A nanobody against a FaeA/PapI family regulator from Serratia

An arginine on a helix of the target, a FaeA/PapI family transcriptional regulator from Serratia, gave this binding site its character. Its side chain offered both a hydrocarbon stem to lie against and a charged tip able to donate hydrogen bonds. The binder was a nanobody of 118 residues. All structures and binding outcomes described here came from computational prediction, and none was measured.

Target sequence: MTYFNQEQNHQLNTVRVALRALCLRECEQGVLPPQTRWPSTRDVAKCCDISIYIARYYLIKLVERKKAYVAPCSVKNSLRWCSAEFIISVEEHPYRRKINVPEASH

Starting nanobody: QVQLQESGGGLVQAGGSLRLSCTTSGFTSDIFLLSWFRQAPGEEREFVGRIIVLFGAPRYADSVKGRFTISRDNAKNTFYLQMNSLKTEDTAVYYCAAQLFDSVSYYWGQGTQVTVSS

Predicted complex (target, then binder):
């Protein structure tokens, strides 16, 4: 794992949050989207207002840190990325977990 | 610590309107996602709507589309659920729930009762 300075950590976090948000926007009713609908490098670059080269750099760093996945094959000649945090939140979607113990409300 | 508090619930006649508030405090990072859920007695918790804060455009369950609107105040610490054209089927305890930029867990409010009489 490469140590980042403060500016690099900020940019990494910005890309991480953007990827998570882009994935969630494509999500339909708690179902993981197919890889063809995963955000592309260009989608992330646009969302963060950075070049596609900078977006790719940080997306690769997120994959190395197990915060993102890249689809095993390119889709329409572009790499597709998925947020690890997004996958966890879909798998733990409140609809799908029946809560037998009351929520705190007293 | 992180706190979410719903308010604005009460008794309203069918066809009426009500605005719920979700006040947020104690967060160590920005809110990523704010959601509204509801639960009627003896039923499972039901999704009502959500807003991805980065994009600002909310999405709603089909049962409430066109009647309910999610918004946020200028100070960014309060989210609203505007409920119009209320039906008796909307009677429930309403909860807000949030995810932060650095967490995948939901933080839940305590709920506020909405009762729609015919």
């Amino acid at each position: 794992m490469t140590y980042f300075n403060q500016e690099q950590n900020h940019q990494l976090n910005t890309v991480r949050v953007a990827l998570r948000a882009l994935c969630l926007r494509e999500c339909e009713q708690g179902v993981l989207p197919p890889q063809t609908r995963w955000p592309s490098t260009r989608d992330v670059a646009k969302c963060c207002d950075i070049s596609i080269y900078i977006a790719r750099y940080y997306l690769i760093k997120l994959v190395e840190r197990k915060k993102a996945y890249v689809a095993p094959c390119s889709v329409k000649n572009s790499l597709r990325w998925c947020s690890a945090e997004f996958i966890i939140s879909v798998e733990e979607h409140p609809y799908r977990r029946k809560i037998n113990v009351p929520e705190a409300s007293h | 610590q992180v706190q979410l508090q719903e308010s604005g619930g009460g008794l309203v006649q069918a066809g009426g309107s009500l605005r719920l508030s979700c006040t947020t405090s104690g967060f160590t990072s920005d809110i990523f996602l704010l959601s509204w859920f509801r639960q009627a007695p003896g039923e499972e918790r039901e999704f009502v709507g959500r807003i991805i804060v980065l994009f600002g455009a909310p999405r709603y369950a089909d049962s409430v589309k066109g009647r309910f609107t999610i918004s946020r105040d200028n100070a960014k610490n309060t989210f609203y659920l505007q409920m119009n054209s209320l039906k008796t089927e909307d009677t429930a305890v309403y909860y807000c729930a949030a995810q932060l930029f650095d967490s995948v867990s939901y933080y839940w409010g305590q709920g506020t009762q909405v009762t729609v009489s015919s």

Residues are numbered sequentially along each chain, without an antibody numbering scheme, and every mutation was in the binder. At the start, that arginine, target Arg20, formed hydrogen bonds with the binder's third binding loop, CDR3, through Gln99 and the backbone of Leu100, Phe101 and Ser103. Phe32 and Leu33 of CDR1, with Ile52 and Phe55 of CDR2, covered a patch that included target Ala21, Leu24 and Arg25. Elsewhere, binder Val104 met target Glu85 and Ile88, and binder Tyr106 met target Pro94.

1. With leucine in place of Phe55 and lysine in place of Phe101, predicted binding went up greatly, and this design became the current lead. Leu55 kept contact with target Ala21 and Arg25 but gave up Leu22 and Cys47. Lys101, like the phenylalanine, lay against target Val17 and hydrogen-bonded through its backbone to Arg16 and Arg20, a role that needed no aromatic ring. The pose shifted, and binder Leu54 gained contact with target Ala18. The nanobody may have settled more comfortably on the helix, but neither mutation could be credited alone.

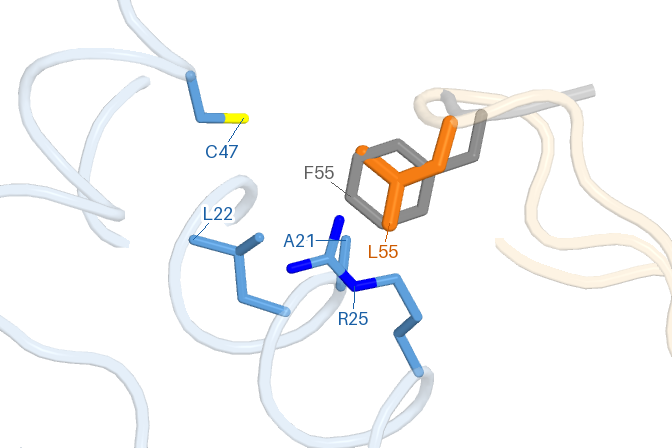
Leucine (orange) in place of Phe55 (gray), with target Ala21, Leu22, Arg25 and Cys47 in blue. Only one of the repeated predictions is pictured each time, with dashes for its possible hydrogen bonds; a bond that most other predictions lack is treated as absent in the text.

2. In terms of predicted binding, proline in place of Val104 made the design inferior to the current lead. Valine had rested on target Glu85 and Ile88, whereas proline only grazed Arg20. Binder Tyr106 gained contact with target His93, and binder Phe37 lost contact with target Tyr95. Proline restricts the backbone and lacks an amide hydrogen, so it may have altered the course of CDR3.

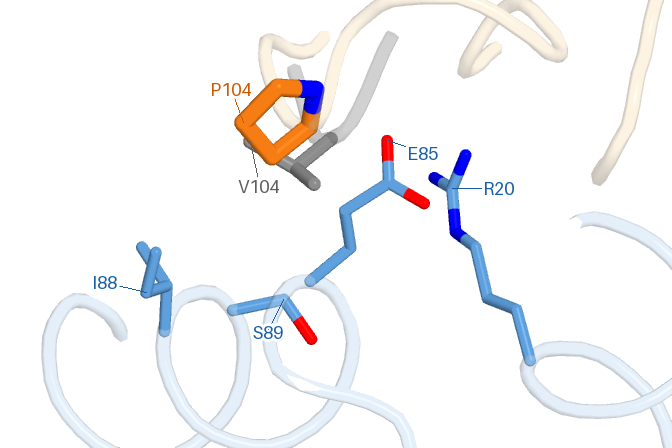
Proline in place of Val104, with target Arg20, Glu85, Ile88 and Ser89.

3. The design with histidine in place of Ser103 was predicted to bind less tightly than the current lead. Both residues made the same backbone hydrogen bond to target Arg20, so the contacts did not explain the decline. The larger ring may have been harder for the loop to accommodate.

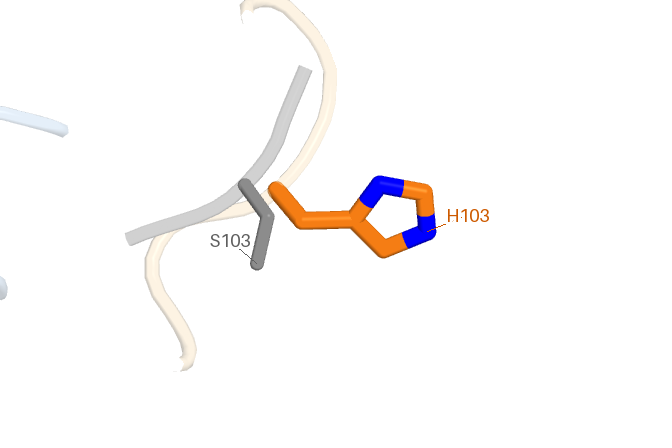
Histidine in place of Ser103, with no target residue near enough to be drawn.

4. With valine in place of Ile52, computed binding went down sharply. Isoleucine had touched target Ala21, Leu24 and Arg25, and valine no longer reached Arg25. The two side chains are both branched and nonpolar and differ by a single carbon, which suggested that this position depended on length and close fit as well as hydrophobicity.

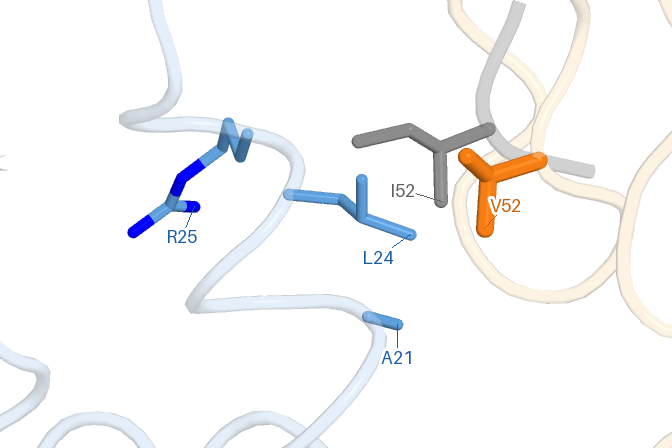
Valine in place of Ile52, with target Ala21, Leu24 and Arg25.

5. For binding the target, aspartate in place of Leu55 was expected to make the design far inferior to the current lead. Leucine had covered target Ala21 and Arg25, but the mutant could not be placed reliably on the target. Although a nearby arginine might attract an acid, the likely cost of stripping water from a carboxylate beside Ala21 appeared to matter more.

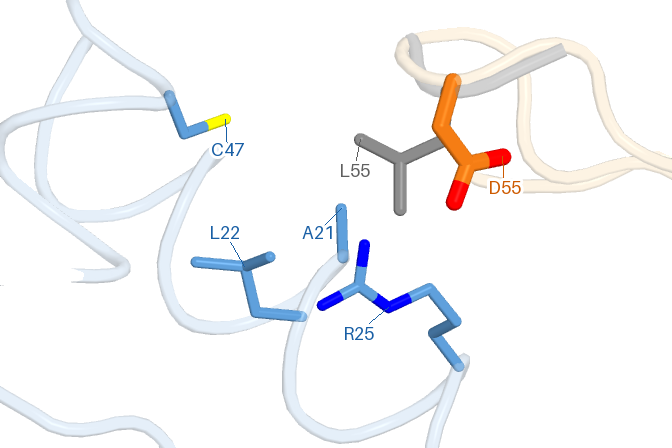
Aspartate in place of Leu55, laid onto the earlier design's pose, with target Ala21, Leu22, Arg25 and Cys47.

6. The design carrying tyrosine in place of Lys101 and proline in place of Val104 was predicted to bind far less tightly than the current lead. The original residues had linked CDR3 to target Arg16, Val17 and Arg20 and to Glu85 and Ile88, respectively. No dependable pose emerged for the mutant. Proline alone had been unfavorable in design 2, and the larger decline here suggested an added cost from tyrosine, at least in this combination.

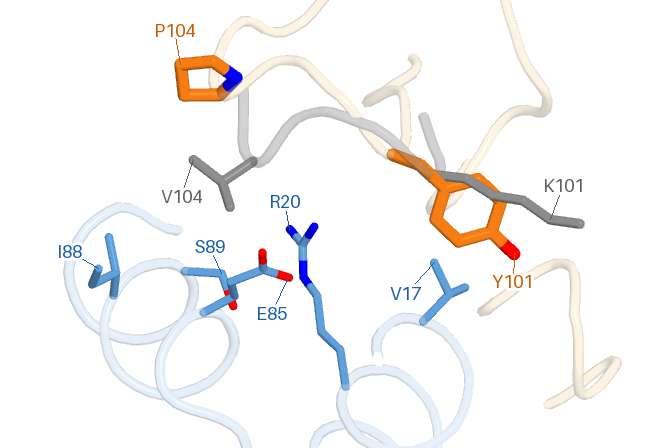
Tyrosine in place of Lys101 and proline in place of Val104, with target Val17, Arg20, Glu85, Ile88 and Ser89.

7. With leucine in place of Gln99, modelled binding fell steeply. Glutamine had formed hydrogen bonds with target Arg20 and Ser89, while leucine merely lay against Arg20. The side chains are similar in size, but only glutamine has a polar amide. Nonpolar contact was apparently a poor substitute for hydrogen bonding beside the arginine.

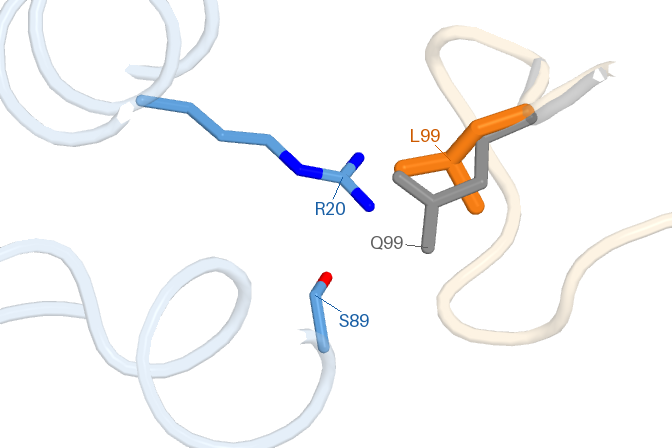
Leucine in place of Gln99, with target Arg20 and Ser89.

8. In terms of computed binding, asparagine in place of Ser103 together with proline in place of Val104 left the design far inferior to the current lead. Position 103 lost its backbone hydrogen bond to target Arg20 and retained only a glancing contact. Position 104 moved from target Glu85 and Ile88 to Ile88 and Ser89. Binder Asp102 also lost its salt bridge with target Arg16, and binder Arg59 its hydrogen bond to the backbone of target Cys27. The pair seemed to disturb the interface well beyond the mutated positions.

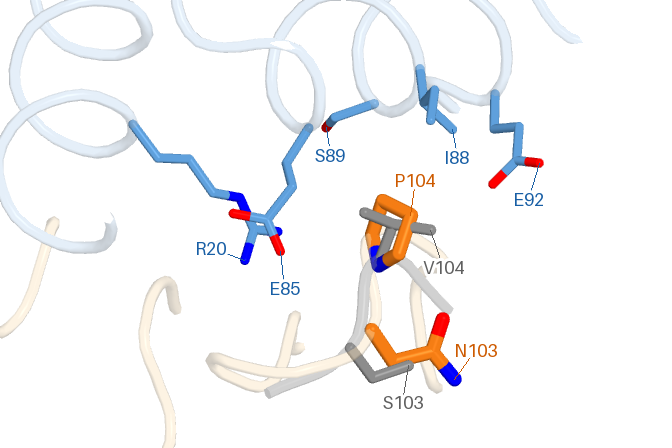
Asparagine in place of Ser103 and proline in place of Val104, with target Arg20, Glu85, Ile88, Ser89 and Glu92.

9. The design with asparagine in place of Val104 was predicted to bind about as tightly as the current lead, and it was not carried forward. Valine's contacts with target Glu85 and Ile88 gave way to light touches on Ile88 and Glu92. Those valine contacts therefore seemed dispensable, which pointed to backbone restriction as the likelier cost of proline in design 2.

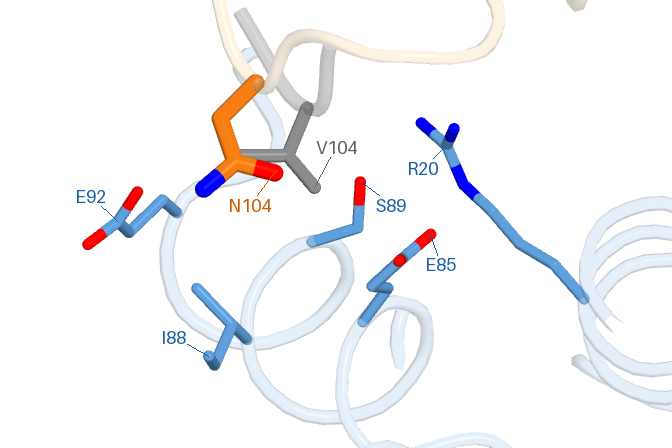
Asparagine in place of Val104, with target Arg20, Glu85, Ile88, Ser89 and Glu92.

10. With valine in place of Tyr106, predicted binding dropped greatly. Tyrosine had rested against target Pro94, and the mutant had no reliable placement. Aromatic faces pair well with proline rings, and a short, branched valine could hardly offer the same surface. The tyrosine may also have supported the base of CDR3.

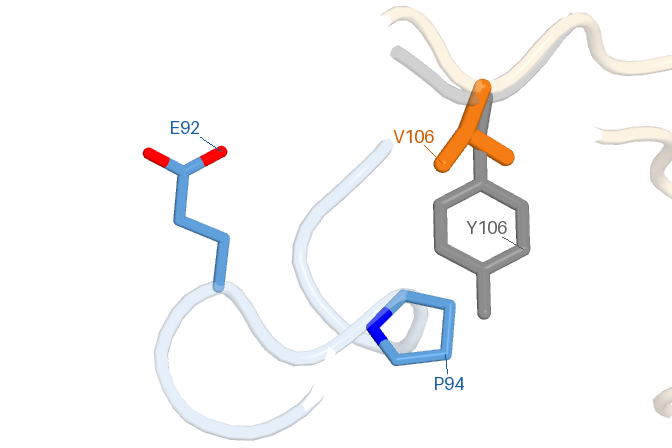
Valine in place of Tyr106, laid onto the earlier design's pose, with target Glu92 and Pro94.

11. For binding the target, valine in place of Phe32 was expected to make the design far inferior to the current lead. The phenyl ring had spanned target Val17, Arg20, Ala21 and Leu24, on successive turns of the helix. With valine, the binding geometry became uncertain. A small nonpolar side chain was probably unable to cover so broad a patch.

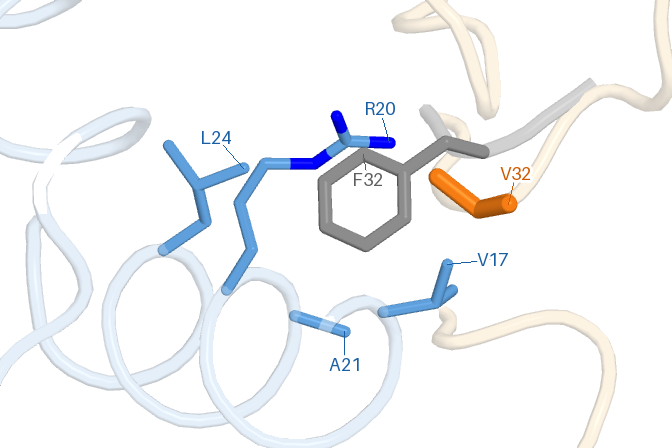
Valine in place of Phe32, with target Val17, Arg20, Ala21 and Leu24.

12. The design with proline in place of Ser105 was predicted to bind far less tightly than the current lead. Neither residue touched the target consistently, so direct contacts offered no explanation. As at position 104, proline may have forced a backbone shape that did not suit CDR3.

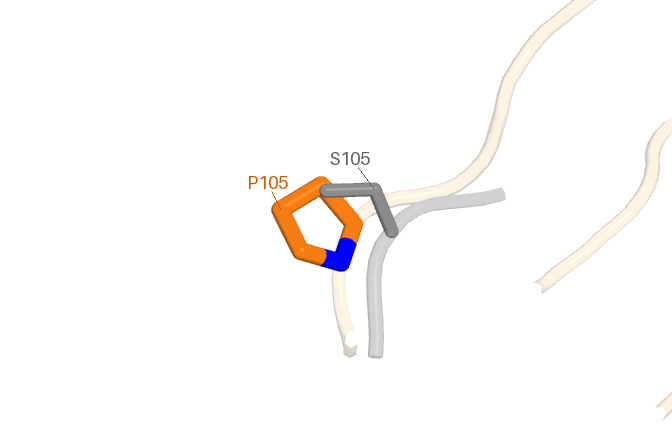
Proline in place of Ser105, with no target residue near enough to be drawn.

13. With aspartate in place of Phe32 and tryptophan in place of Leu55, computed binding went down sharply. The original pair had together covered target Val17, Arg20, Ala21, Leu24 and Arg25, and the mutant gave no trustworthy pose. A charge on the largely nonpolar patch at position 32 and excess bulk at position 55 were both plausible causes, but their effects could not be separated.

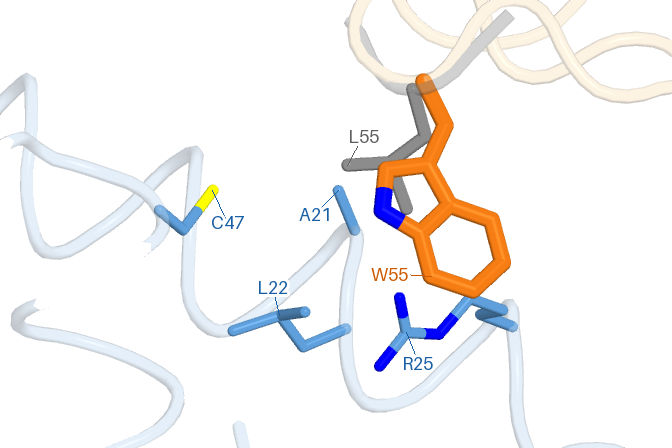
Tryptophan in place of Leu55, laid onto the earlier design's pose, with target Ala21, Leu22, Arg25 and Cys47.

14. In terms of modelled binding, tyrosine in place of both Phe32 and Asp102 made the design far inferior to the current lead. Phe32 had lain across the target helix, and Asp102 had formed a salt bridge with target Arg16. The mutant's position was too uncertain for new contacts to be read. The added hydroxyl at position 32 may have fitted poorly, the missing charge at position 102 may have mattered, or both.

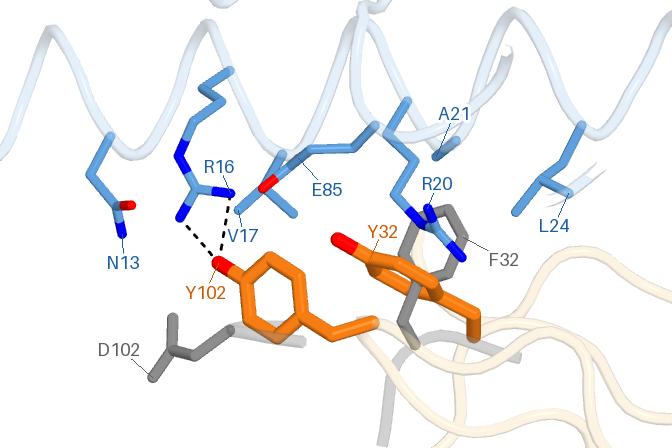
Tyrosine in place of both Phe32 and Asp102, with target Asn13, Arg16, Val17, Arg20, Ala21, Leu24 and Glu85.

15. The design with aspartate in place of Ala57 was predicted to bind more tightly than the current lead, and it became the new lead, retaining Leu55 and Lys101. Alanine had made no lasting contact, whereas aspartate lay against target Arg25. Binder Arg59 lost its hydrogen bond to the backbone of target Cys27. Attraction between Asp57 and the target arginine plausibly helped, although no salt bridge was evident. Unlike the aspartate in design 5, this one added a charge without removing a nonpolar contact.

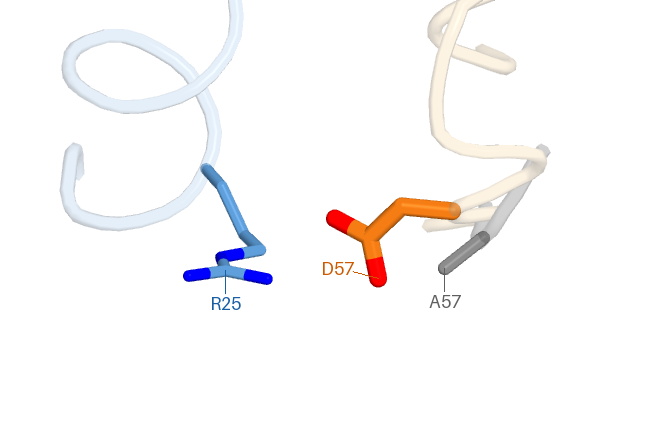
Aspartate in place of Ala57, with target Arg25.

16. With leucine in place of Arg50 and glutamate in place of Tyr106, predicted binding fell far below that of the current lead. In that lead, Arg50 only brushed target Leu24 and Arg25, and Tyr106 no longer touched the target consistently. The mutant could not be positioned with confidence, and such slight contacts did not account for the result. Either residue may have helped to maintain the nanobody's loop structure.

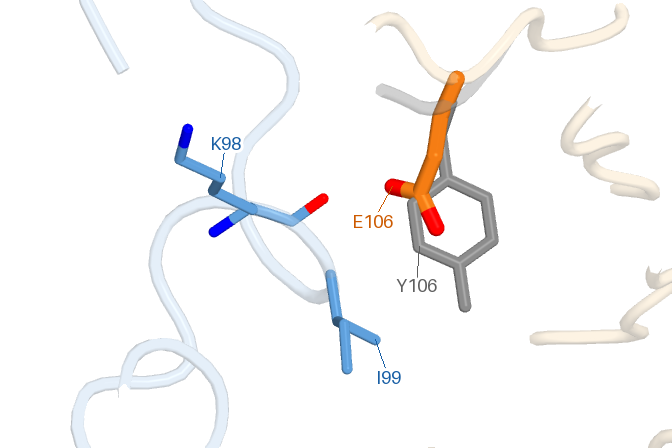
Glutamate in place of Tyr106, laid onto the earlier design's pose, with target Lys98 and Ile99.

17. For binding the target, asparagine in place of Ile52 and tyrosine in place of Leu100 were expected to make the design far inferior to the current lead. Ile52 had fitted against target Ala21, Leu24 and Arg25, and the backbone of Leu100 had hydrogen-bonded to target Arg20. No reliable complex emerged. A penalty for a polar amide at position 52 would agree with the sensitivity seen in design 4, but the tyrosine could also have contributed.

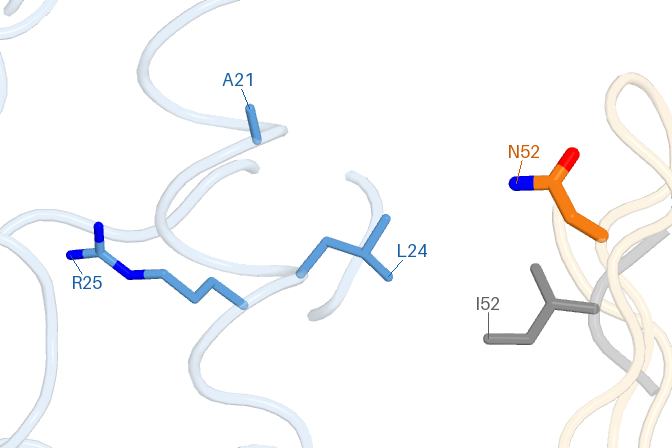
Asparagine in place of Ile52, with target Ala21, Leu24 and Arg25.

18. The design with tryptophan in place of Leu54 was predicted to bind less tightly than the current lead. Leucine had touched target Val17, Ala18 and Ala21. Tryptophan kept the first two but exchanged Ala21 for Thr14, nearer the start of the helix. Its greater reach apparently did not make up for leucine's fit near the middle of the patch.

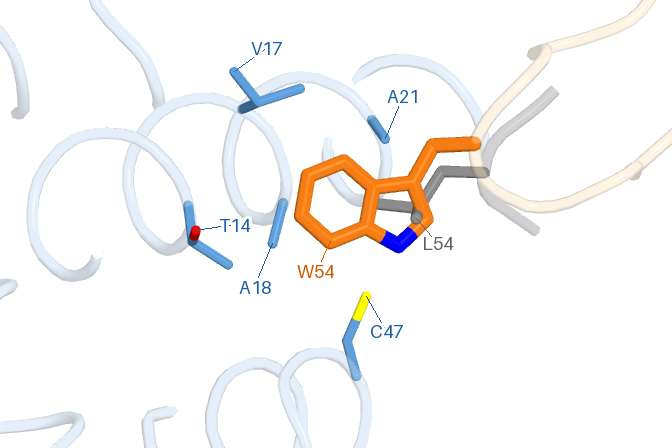
Tryptophan in place of Leu54, with target Thr14, Val17, Ala18, Ala21 and Cys47.

19. With glutamate in place of Phe32, computed binding went down greatly. Glutamate stayed against target Arg20 and Leu24 and formed a salt bridge with Arg20, but it lost the ring's contacts with Val17 and Ala21. The ion pair probably could not repay the lost nonpolar coverage and the cost of taking a charge out of water.

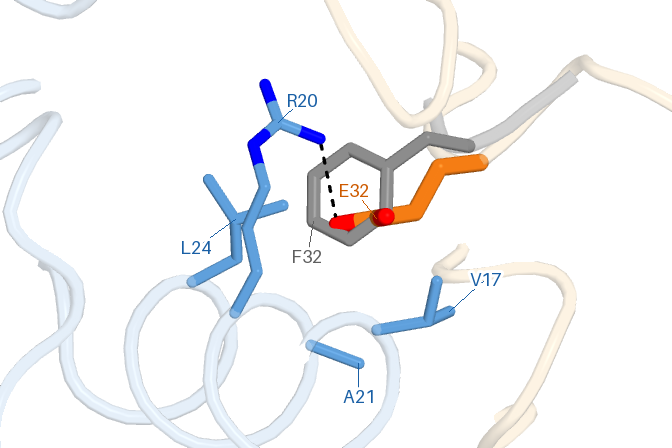
Glutamate in place of Phe32, with target Val17, Arg20, Ala21 and Leu24.

Design 15 was the best overall, with leucine in place of Phe55, aspartate in place of Ala57 and lysine in place of Phe101. It was predicted to bind far better than the starting nanobody, and its interface was modelled with confidence.

Final nanobody: QVQLQESGGGLVQAGGSLRLSCTTSGFTSDIFLLSWFRQAPGEEREFVGRIIVLLGDPRYADSVKGRFTISRDNAKNTFYLQMNSLKTEDTAVYYCAAQLKDSVSYYWGQGTQVTVSS

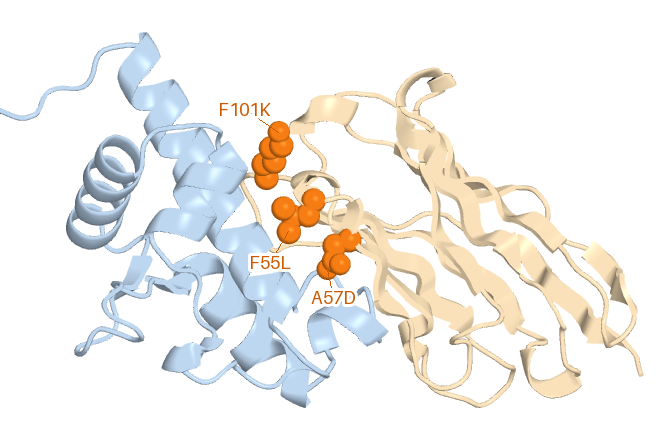
The whole final complex, with the target in pale blue, the binder in pale orange and the side chains that differ from the start as orange spheres.

The predictions favored a closely fitted nonpolar cover for the target helix from Val17 to Arg25. On the binder, this meant phenylalanine at position 32, isoleucine at 52 and leucines at 54 and 55, with Leu33 also touching target Leu24. Around that cover, they favored polar partners for the target's arginines. Target Arg20 was held by the backbone of binder residues 100, 101 and 103, and glutamine was preferred to leucine at 99, although its hydrogen bonds were not among the final contacts. Target Arg16 paired with binder Asp102, while target Arg25 lay against binder Asp57 and hydrogen-bonded through its backbone to binder Arg59.

The predictions disfavored smaller side chains at binder positions 32 and 52, acids at 32 and 55, tryptophan at 54, histidine at 103, valine at 106 and proline at 104 or 105, although position 104 tolerated asparagine. An acid near a target arginine was favored where it added a contact and left the nonpolar cover intact.